# Antibody variants against lumazine synthase

The target is bacterial 6,7-dimethyl-8-ribityllumazine synthase.

Target sequence: MYRFAIIASEYNSVIMDRLIAGARRALKDQKHVNLIRVPGSFEIPMAVKHAALSKKYDGIVALGCVLRGETLHFEYISRAVSDGLQRVALETGIPVGFGVLTVDTVEQAMERSGESGNKGFEAAMAASQMINVLREI

Starting antibody Fv, numbered sequentially along each chain: VH: QVQLVQSGAEVKKPGASVKVSCKAFGYTFTDYFIHWVRQAPGQGLEWVGWIYADDGATNYAQKFQGRVTMTRDTSISTAYMELSRLRSDDTAVYYCARISGDSLGFNIWGQGTMVTVSS VL: DIQMTQSPSSVSASVGDRVTIACRASESVIVWLNWYQQRPGKAPQLLIYAASKLASGVPSRFSGSGSGTDFTLTINSLQPEDFATYYCQQVLKKPLTFGGGTKLEIK

In silico complex, binder last:
Amino acid sequence: MYRFAIIASEYNSVIMDRLIAGARRALKDQKHVNLIRVPGSFEIPMAVKHAALSKKYDGIVALGCVLRGETLHFEYISRAVSDGLQRVALETGIPVGFGVLTVDTVEQAMERSGESGNKGFEAAMAASQMINVLREI
Amino acid sequence: QVQLVQSGAEVKKPGASVKVSCKAFGYTFTDYFIHWVRQAPGQGLEWVGWIYADDGATNYAQKFQGRVTMTRDTSISTAYMELSRLRSDDTAVYYCARISGDSLGFNIWGQGTMVTVSS
Amino acid sequence: DIQMTQSPSSVSASVGDRVTIACRASESVIVWLNWYQQRPGKAPQLLIYAASKLASGVPSRFSGSGSGTDFTLTINSLQPEDFATYYCQQVLKKPLTFGGGTKLEIK
């Protein structure tokens, strides 16, 4: 099928492992899945851009977790990541699945990284589906 | 109900390898990570790494990289931890543990497996 | 690696006492901190997760507090079954490191 990169931040490791597991589950039947780690969510857009420009991948899954109170600039970091990822997708034409959690509580992060409702799974599915959508246009 | 049952105590010589098993009961094995934690006699707890039961992905603490191998057999709901080139300071109780979906802590533990490394 | 330092390493107390145990992280772990109780010869049992949240079935005499680098476990009105070793653990990033432990002994 298709080749994917998963770009995942290191911070909030237990949550991130759960998101990565969800994304891998969604992509288990795909041709190639490469996991690339970055220090934090702010670094995700740069790594995604490099992966998109490499021409090695048909789709990219961006995974991160930003908790309110983790930084004084929660809103700004959340926006910068979202805007950066959207810009890369539009500029390169490579679908980018958005699985960066922006949450107020640990419980929200746990709920969104569990067996059901996993945002990593959903982001990976969205990236895969968008490849097919774009091919049909 | 939900439990992890480990293999029995092992005695090994320096340079040998040991493989500890951890059998899961009462839940869907492939949905969860299995973590391994060890405790030397009279000492604290030390995280070794994890395996994700579904796809077999692993992550090891740097201290054990190159000496530890974690595997699983999904047909019998069992995880394994193998430690090679054993030294006397590897003498410890080795635990497998699981995080419940409703917490970030290890709330399910195996009973522990004593591994003794002596000449 | 994030180092977790517990103090004191041991404490002697009587039934009915209030005991506090400290845990310090070498860098901020926000609230990604757990507390465990371990009785001799037994596996650890989860007491507290996310710094302050009581695990299921844990008596209300246990409480946790703190954020960032400094955390406290408090046992109010110590009971005979509380004489054990207590560990903190950070789960912000791998390796998921534990504190050195605090042994609570009967006076």

All structures and changes in binding described here are computed predictions, and none has been measured.

## Step 1

Q: What does heavy D31K + L104V do?

A: The variant ranks higher and becomes the working design. Heavy Lys31 keeps the contact with target Glu115 but removes a negative charge beside it, plausibly easing repulsion. The smaller heavy Val104 touches target Val14, Val106 and Met110, as leucine does. Neither replacement is tested alone.

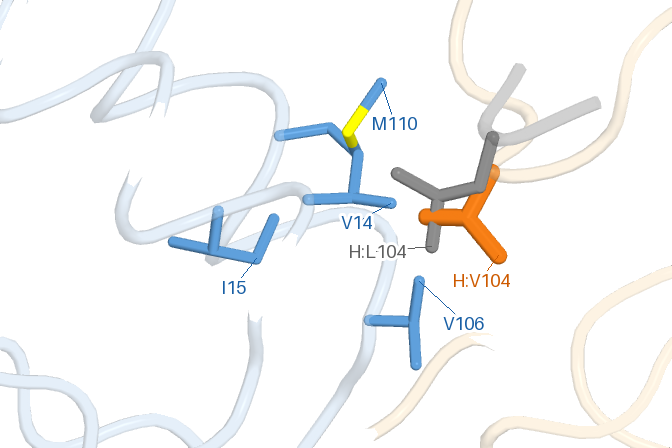
Heavy L104V near target Val14, Ile15, Val106 and Met110, with the old side chain gray, the new one orange and target residues blue. The close-ups each come from a single predicted structure, whose polar contacts are dashed; the text counts only contacts that most of the models share.

## Step 2

Q: How does light I30N + L96W fare?

A: It ranks higher, and both replacements carry forward. In CDR-L3, Leu96 only grazes target Ser13, whereas tryptophan hydrogen-bonds to it and rests against target Val14. A large ring with a polar NH seems suited to this mixed surface. Light Asn30 adds just a faint contact with target Leu67, though it may contribute.

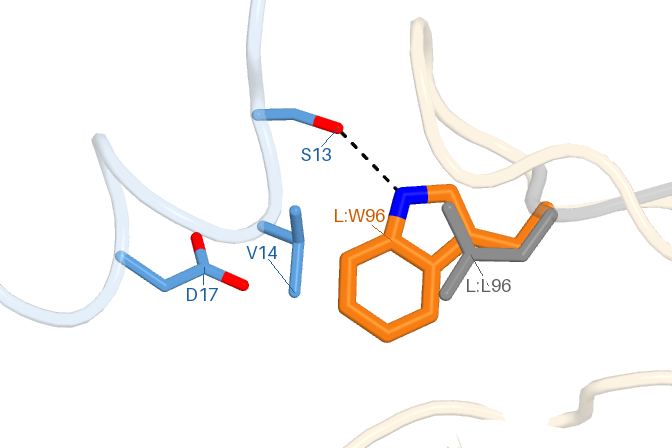
Light L96W beside target Ser13, Val14 and Asp17.

## Step 3

Q: What happens with heavy D55E + light K93H?

A: The pair ranks lower and is dropped. Heavy Glu55 preserves the salt bridge to target Arg24, and light His93, like lysine, only brushes the target. The contacts do not explain the decline.

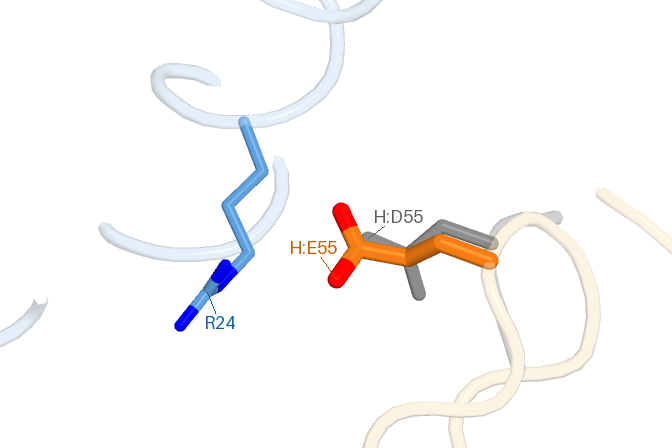
Heavy D55E beside target Arg24.

## Step 4

Q: What about light W32K + Y49M?

A: This ranks far lower, so the working design stands. In CDR-L1, Trp32 lies against target Asn12, Val14, Ile15, Leu67 and Val106. Lysine keeps only the hydrogen bond to Asn12, and the antibody shifts position. A charge may be unwelcome on this largely hydrophobic patch, although the framework replacement at light 49 also removes a faint contact with target Met110.

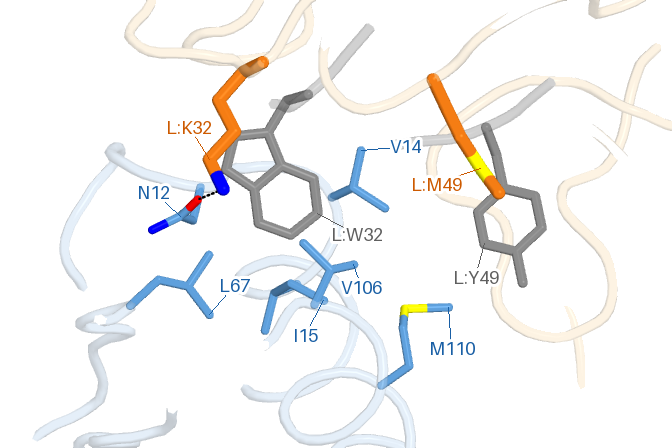
Light W32K + Y49M with target Asn12, Val14, Ile15, Leu67, Val106 and Met110.

## Step 5

Q: Where does heavy D54Y + light W96T land?

A: It ranks lower and is set aside. Heavy Tyr54 makes fuller contact with target Arg25, but light Thr96 loses tryptophan's hold on target Ser13 and Val14. Threonine is probably too short to reach them. The salt bridge from heavy Lys31 to target Glu115 also disappears.

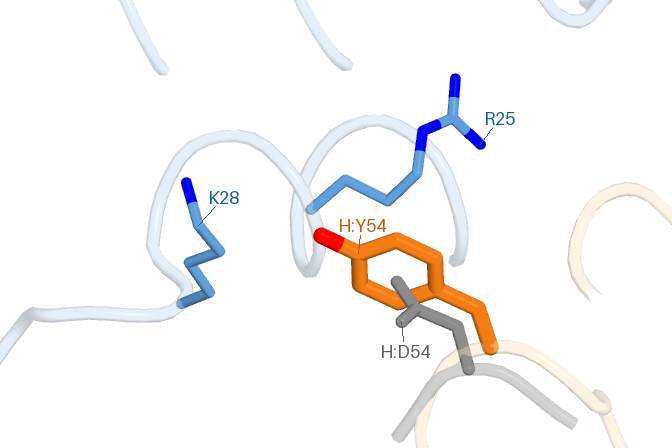
Heavy D54Y near target Arg25 and Lys28.

## Step 6

Q: What follows from heavy K31H + light V91Y?

A: The result ranks far lower and is not kept. Heavy His31 trades the salt bridge with target Glu115 for a hydrogen bond. Light Tyr91 still meets target Val14 but loses a backbone hydrogen bond to target Ser13, suggesting that its bulk disturbs the loop.

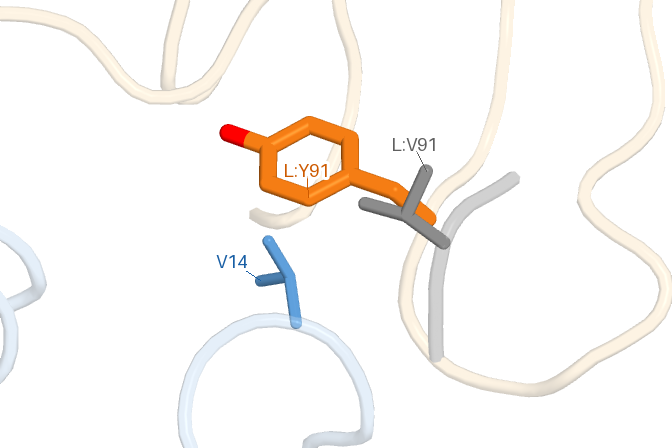
Light V91Y beside target Val14.

## Step 7

Q: How does heavy K31D + D54E + V104L with light L92N compare?

A: It ranks higher and becomes the working design. Light Asn92 gives up leucine's contact with target Tyr11 but adds a hydrogen bond to the backbone of target Asn12. Heavy Glu54 reaches target Lys28, where aspartate only skims target Arg25.

The other two replacements reverse step 1. Heavy Leu104 adds contacts with target Ile15 and Arg18, while heavy Asp31 exchanges the salt bridge to target Glu115 for a pairing of like charges. The gains apparently outweigh that loss, but no single replacement can take the credit.

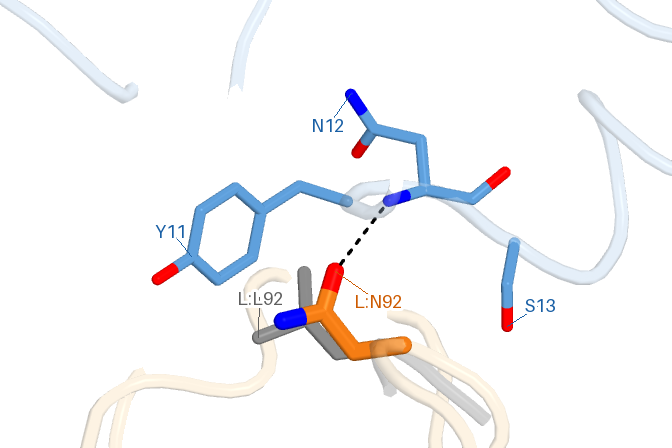
Light L92N alongside target Tyr11, Asn12 and Ser13.

## Step 8

Q: What does heavy F33Y + light Y49F do?

A: The ranking is about the same, and the working design stays. Heavy Tyr33 keeps the ring contacts with target Asp17 and Ala21 and adds a hydrogen bond to the Asp17 backbone. Light Phe49 settles against target Met110. Light Lys93 loses a backbone hydrogen bond to target Ser13, perhaps offsetting these gains.

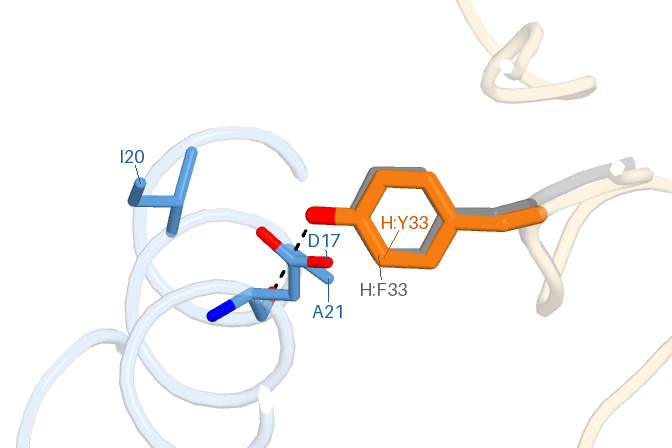
Heavy F33Y near target Asp17, Ile20 and Ala21.

## Step 9

Q: And heavy F33Y + light N30V?

A: This ranks about level and is not adopted. Light Val30 touches target Glu70 just as asparagine does. Heavy Tyr33 again bonds to the backbone of target Asp17, so in two pairings that extra bond brings no evident benefit.

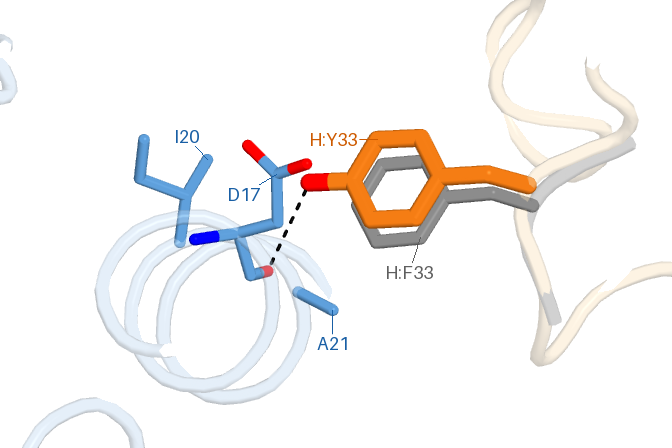
Heavy F33Y with target Asp17, Ile20 and Ala21.

## Step 10

Q: How does heavy F33H + S100T fare?

A: Its rank is essentially unchanged, and neither replacement is kept. Heavy His33 holds on to target Asp17 but loses Ala21, while heavy Thr100, like serine, only grazes target Arg18. Heavy position 33 appears to accept several kinds of ring.

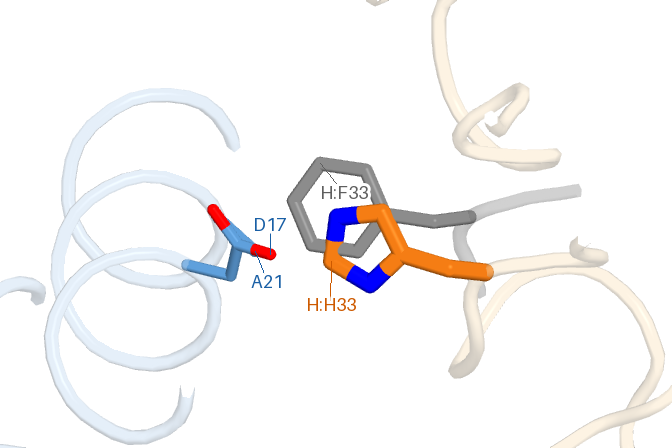
Heavy F33H beside target Asp17 and Ala21.

## Step 11

Q: What happens with heavy S100D + G101A?

A: It roughly ties with the working design, which stays. In CDR-H3, Asp100 forms no salt bridge with target Arg18 despite their opposite charges. Heavy Ala101 retains glycine's backbone hydrogen bond to that arginine and adds a contact with target Glu115.

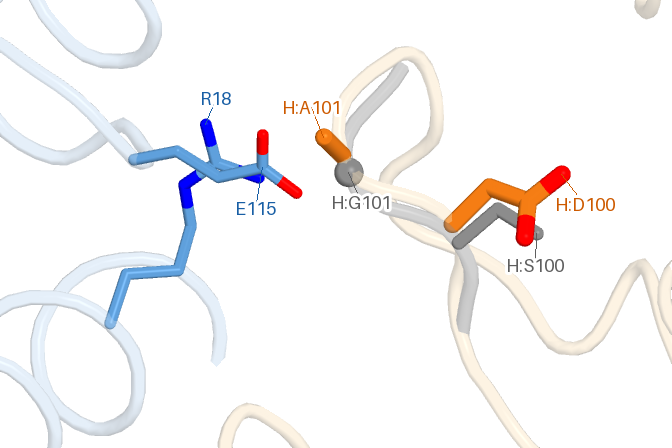
Heavy S100D + G101A near target Arg18 and Glu115.

## Step 12

Q: Where does light V91Y + N92F land?

A: It ranks lower and is discarded. Light Phe92 lies against target Tyr11 and Asn12 but cannot make asparagine's side-chain hydrogen bond. Light Tyr91 loses the backbone pairing with target Val14. Along this stretch, hydrogen-bond geometry may matter more than added aromatic surface.

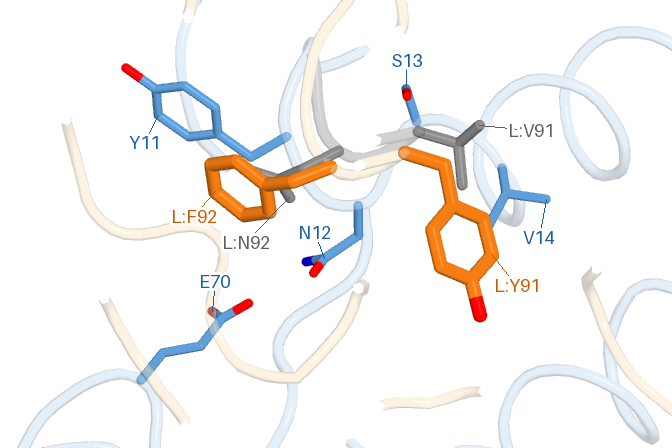
Light V91Y + N92F with target Tyr11, Asn12, Ser13, Val14 and Glu70.

## Step 13

Q: What about light N30I + W32N?

A: The pair ranks about the same and is not carried forward. Light Ile30 maintains the contact with target Glu70. Light Asn32 keeps the hydrogen bond to target Asn12 while shedding all of tryptophan's packing. Lost packing alone therefore seems unlikely to explain step 4, where lysine's charge or the accompanying replacement may be responsible.

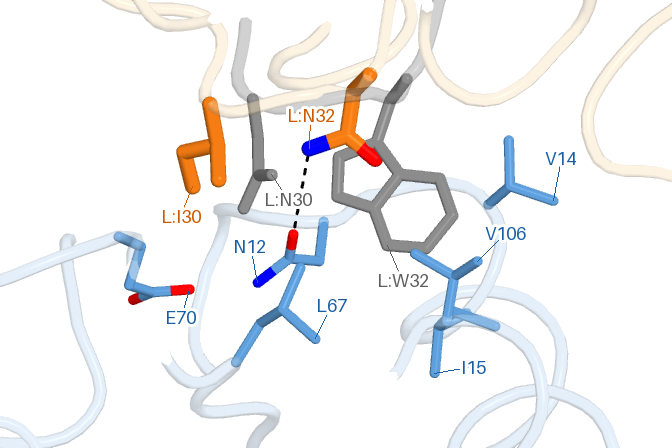
Light N30I + W32N with target Asn12, Val14, Ile15, Leu67, Glu70 and Val106.

## Step 14

Q: How does light W32F + W96L compare?

A: It ranks lower, so both tryptophans stay. Light Phe32 retains much of the packing but has no donor for target Asn12. Light Leu96 loses the hydrogen bond to target Ser13 and the contact with target Val14. Either replacement could account for the decline.

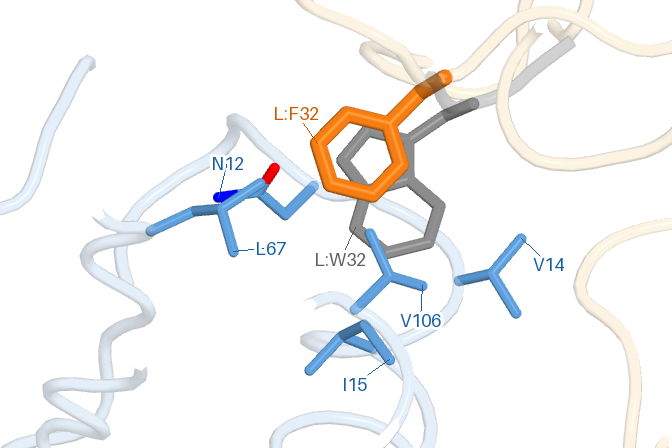
Light W32F among target Asn12, Val14, Ile15, Leu67 and Val106.

## Step 15

Q: What follows from heavy A57V + light N92I?

A: The rank hardly moves, and the working design stands. Heavy Val57 makes fuller contact with target Arg24. Light Ile92 exchanges the side-chain hydrogen bond to target Asn12 for contact with target Tyr11, keeping its backbone bonds. Asparagine thus seems dispensable in this combination.

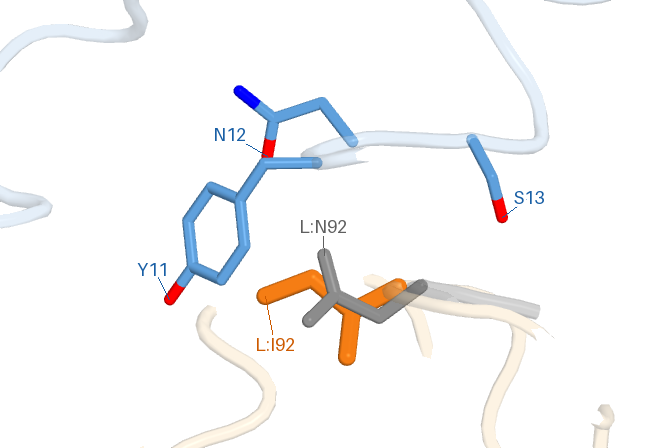
Light N92I beside target Tyr11, Asn12 and Ser13.

## Step 16

Q: What does heavy S103A + L104P do?

A: It ranks about even and is not retained. Heavy position 103 stays at the fringe of the interface. Heavy Pro104 keeps target Val14 and Met110 and swaps Ile15 and Arg18 for Val106, suggesting that this patch accommodates different nonpolar shapes.

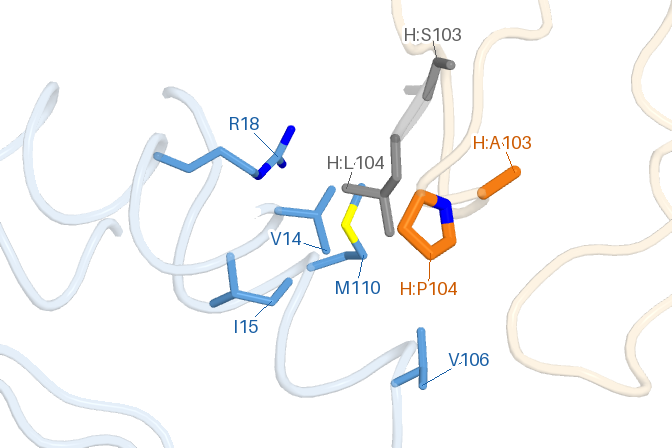
Heavy S103A + L104P near target Val14, Ile15, Arg18, Val106 and Met110.

## Step 17

Q: How does light E27D + V31Y + N92R + K94A fare?

A: The variant ranks far lower and is dropped. Light Arg92 gains a salt bridge to target Glu70, but light Ala94 loses the one to target Asp17. Light positions 27 and 31 make little contact before or after. Losing the Asp17 bridge is a plausible cause, though four simultaneous replacements leave that uncertain.

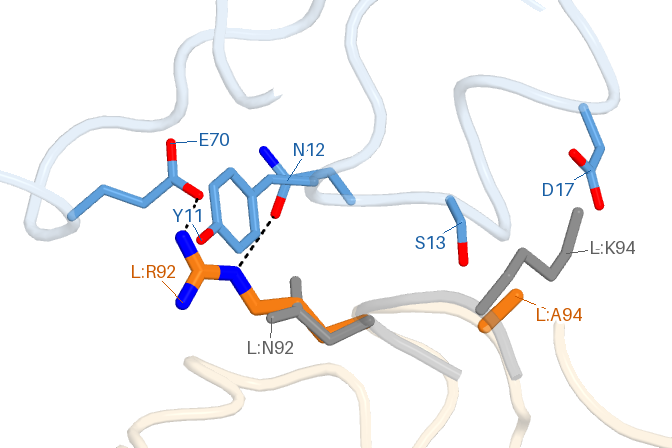
Light N92R + K94A with target Tyr11, Asn12, Ser13, Asp17 and Glu70.

## What this target wants

The best design comes from step 7 and ranks far higher than the start, with a confidently predicted interface. Its net replacements are heavy D54E and light I30N + L92N + L96W.

Final sequence: VH: QVQLVQSGAEVKKPGASVKVSCKAFGYTFTDYFIHWVRQAPGQGLEWVGWIYAEDGATNYAQKFQGRVTMTRDTSISTAYMELSRLRSDDTAVYYCARISGDSLGFNIWGQGTMVTVSS VL: DIQMTQSPSSVSASVGDRVTIACRASESVNVWLNWYQQRPGKAPQLLIYAASKLASGVPSRFSGSGSGTDFTLTINSLQPEDFATYYCQQVNKKPWTFGGGTKLEIK

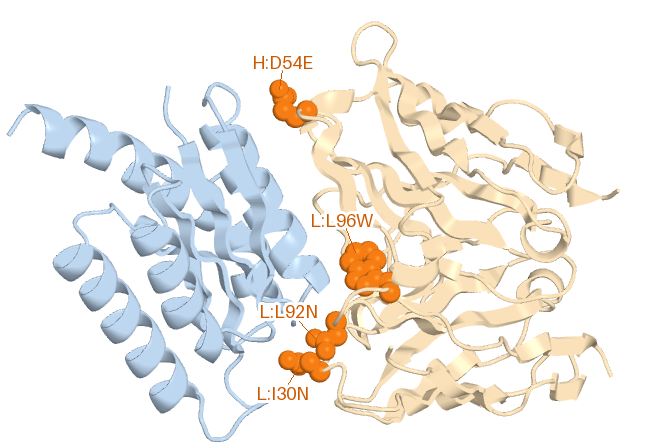
The final complex, with the target pale blue, the binder pale orange and side chains that differ from the start as orange spheres.

The predictions favor a light chain whose backbone at positions 91 to 93 hydrogen-bonds along target Asn12, Ser13 and Val14. Around it, they favor compact Val91, Trp96 for both packing and hydrogen bonding, a neutral donor such as tryptophan or asparagine at light 32, and probably Lys94 opposite target Asp17.

On the heavy chain, they support a nonpolar residue at 104 against target Val14 and Met110, a ring at 33 beside target Asp17, and acidic residues at 54 and 55 near target Lys28 and Arg24.

The light-chain choices to avoid are tyrosine at 91, smaller residues at 96, lysine or phenylalanine at 32, and alanine at 94. Each appears in lower-ranking variants, though always alongside other replacements.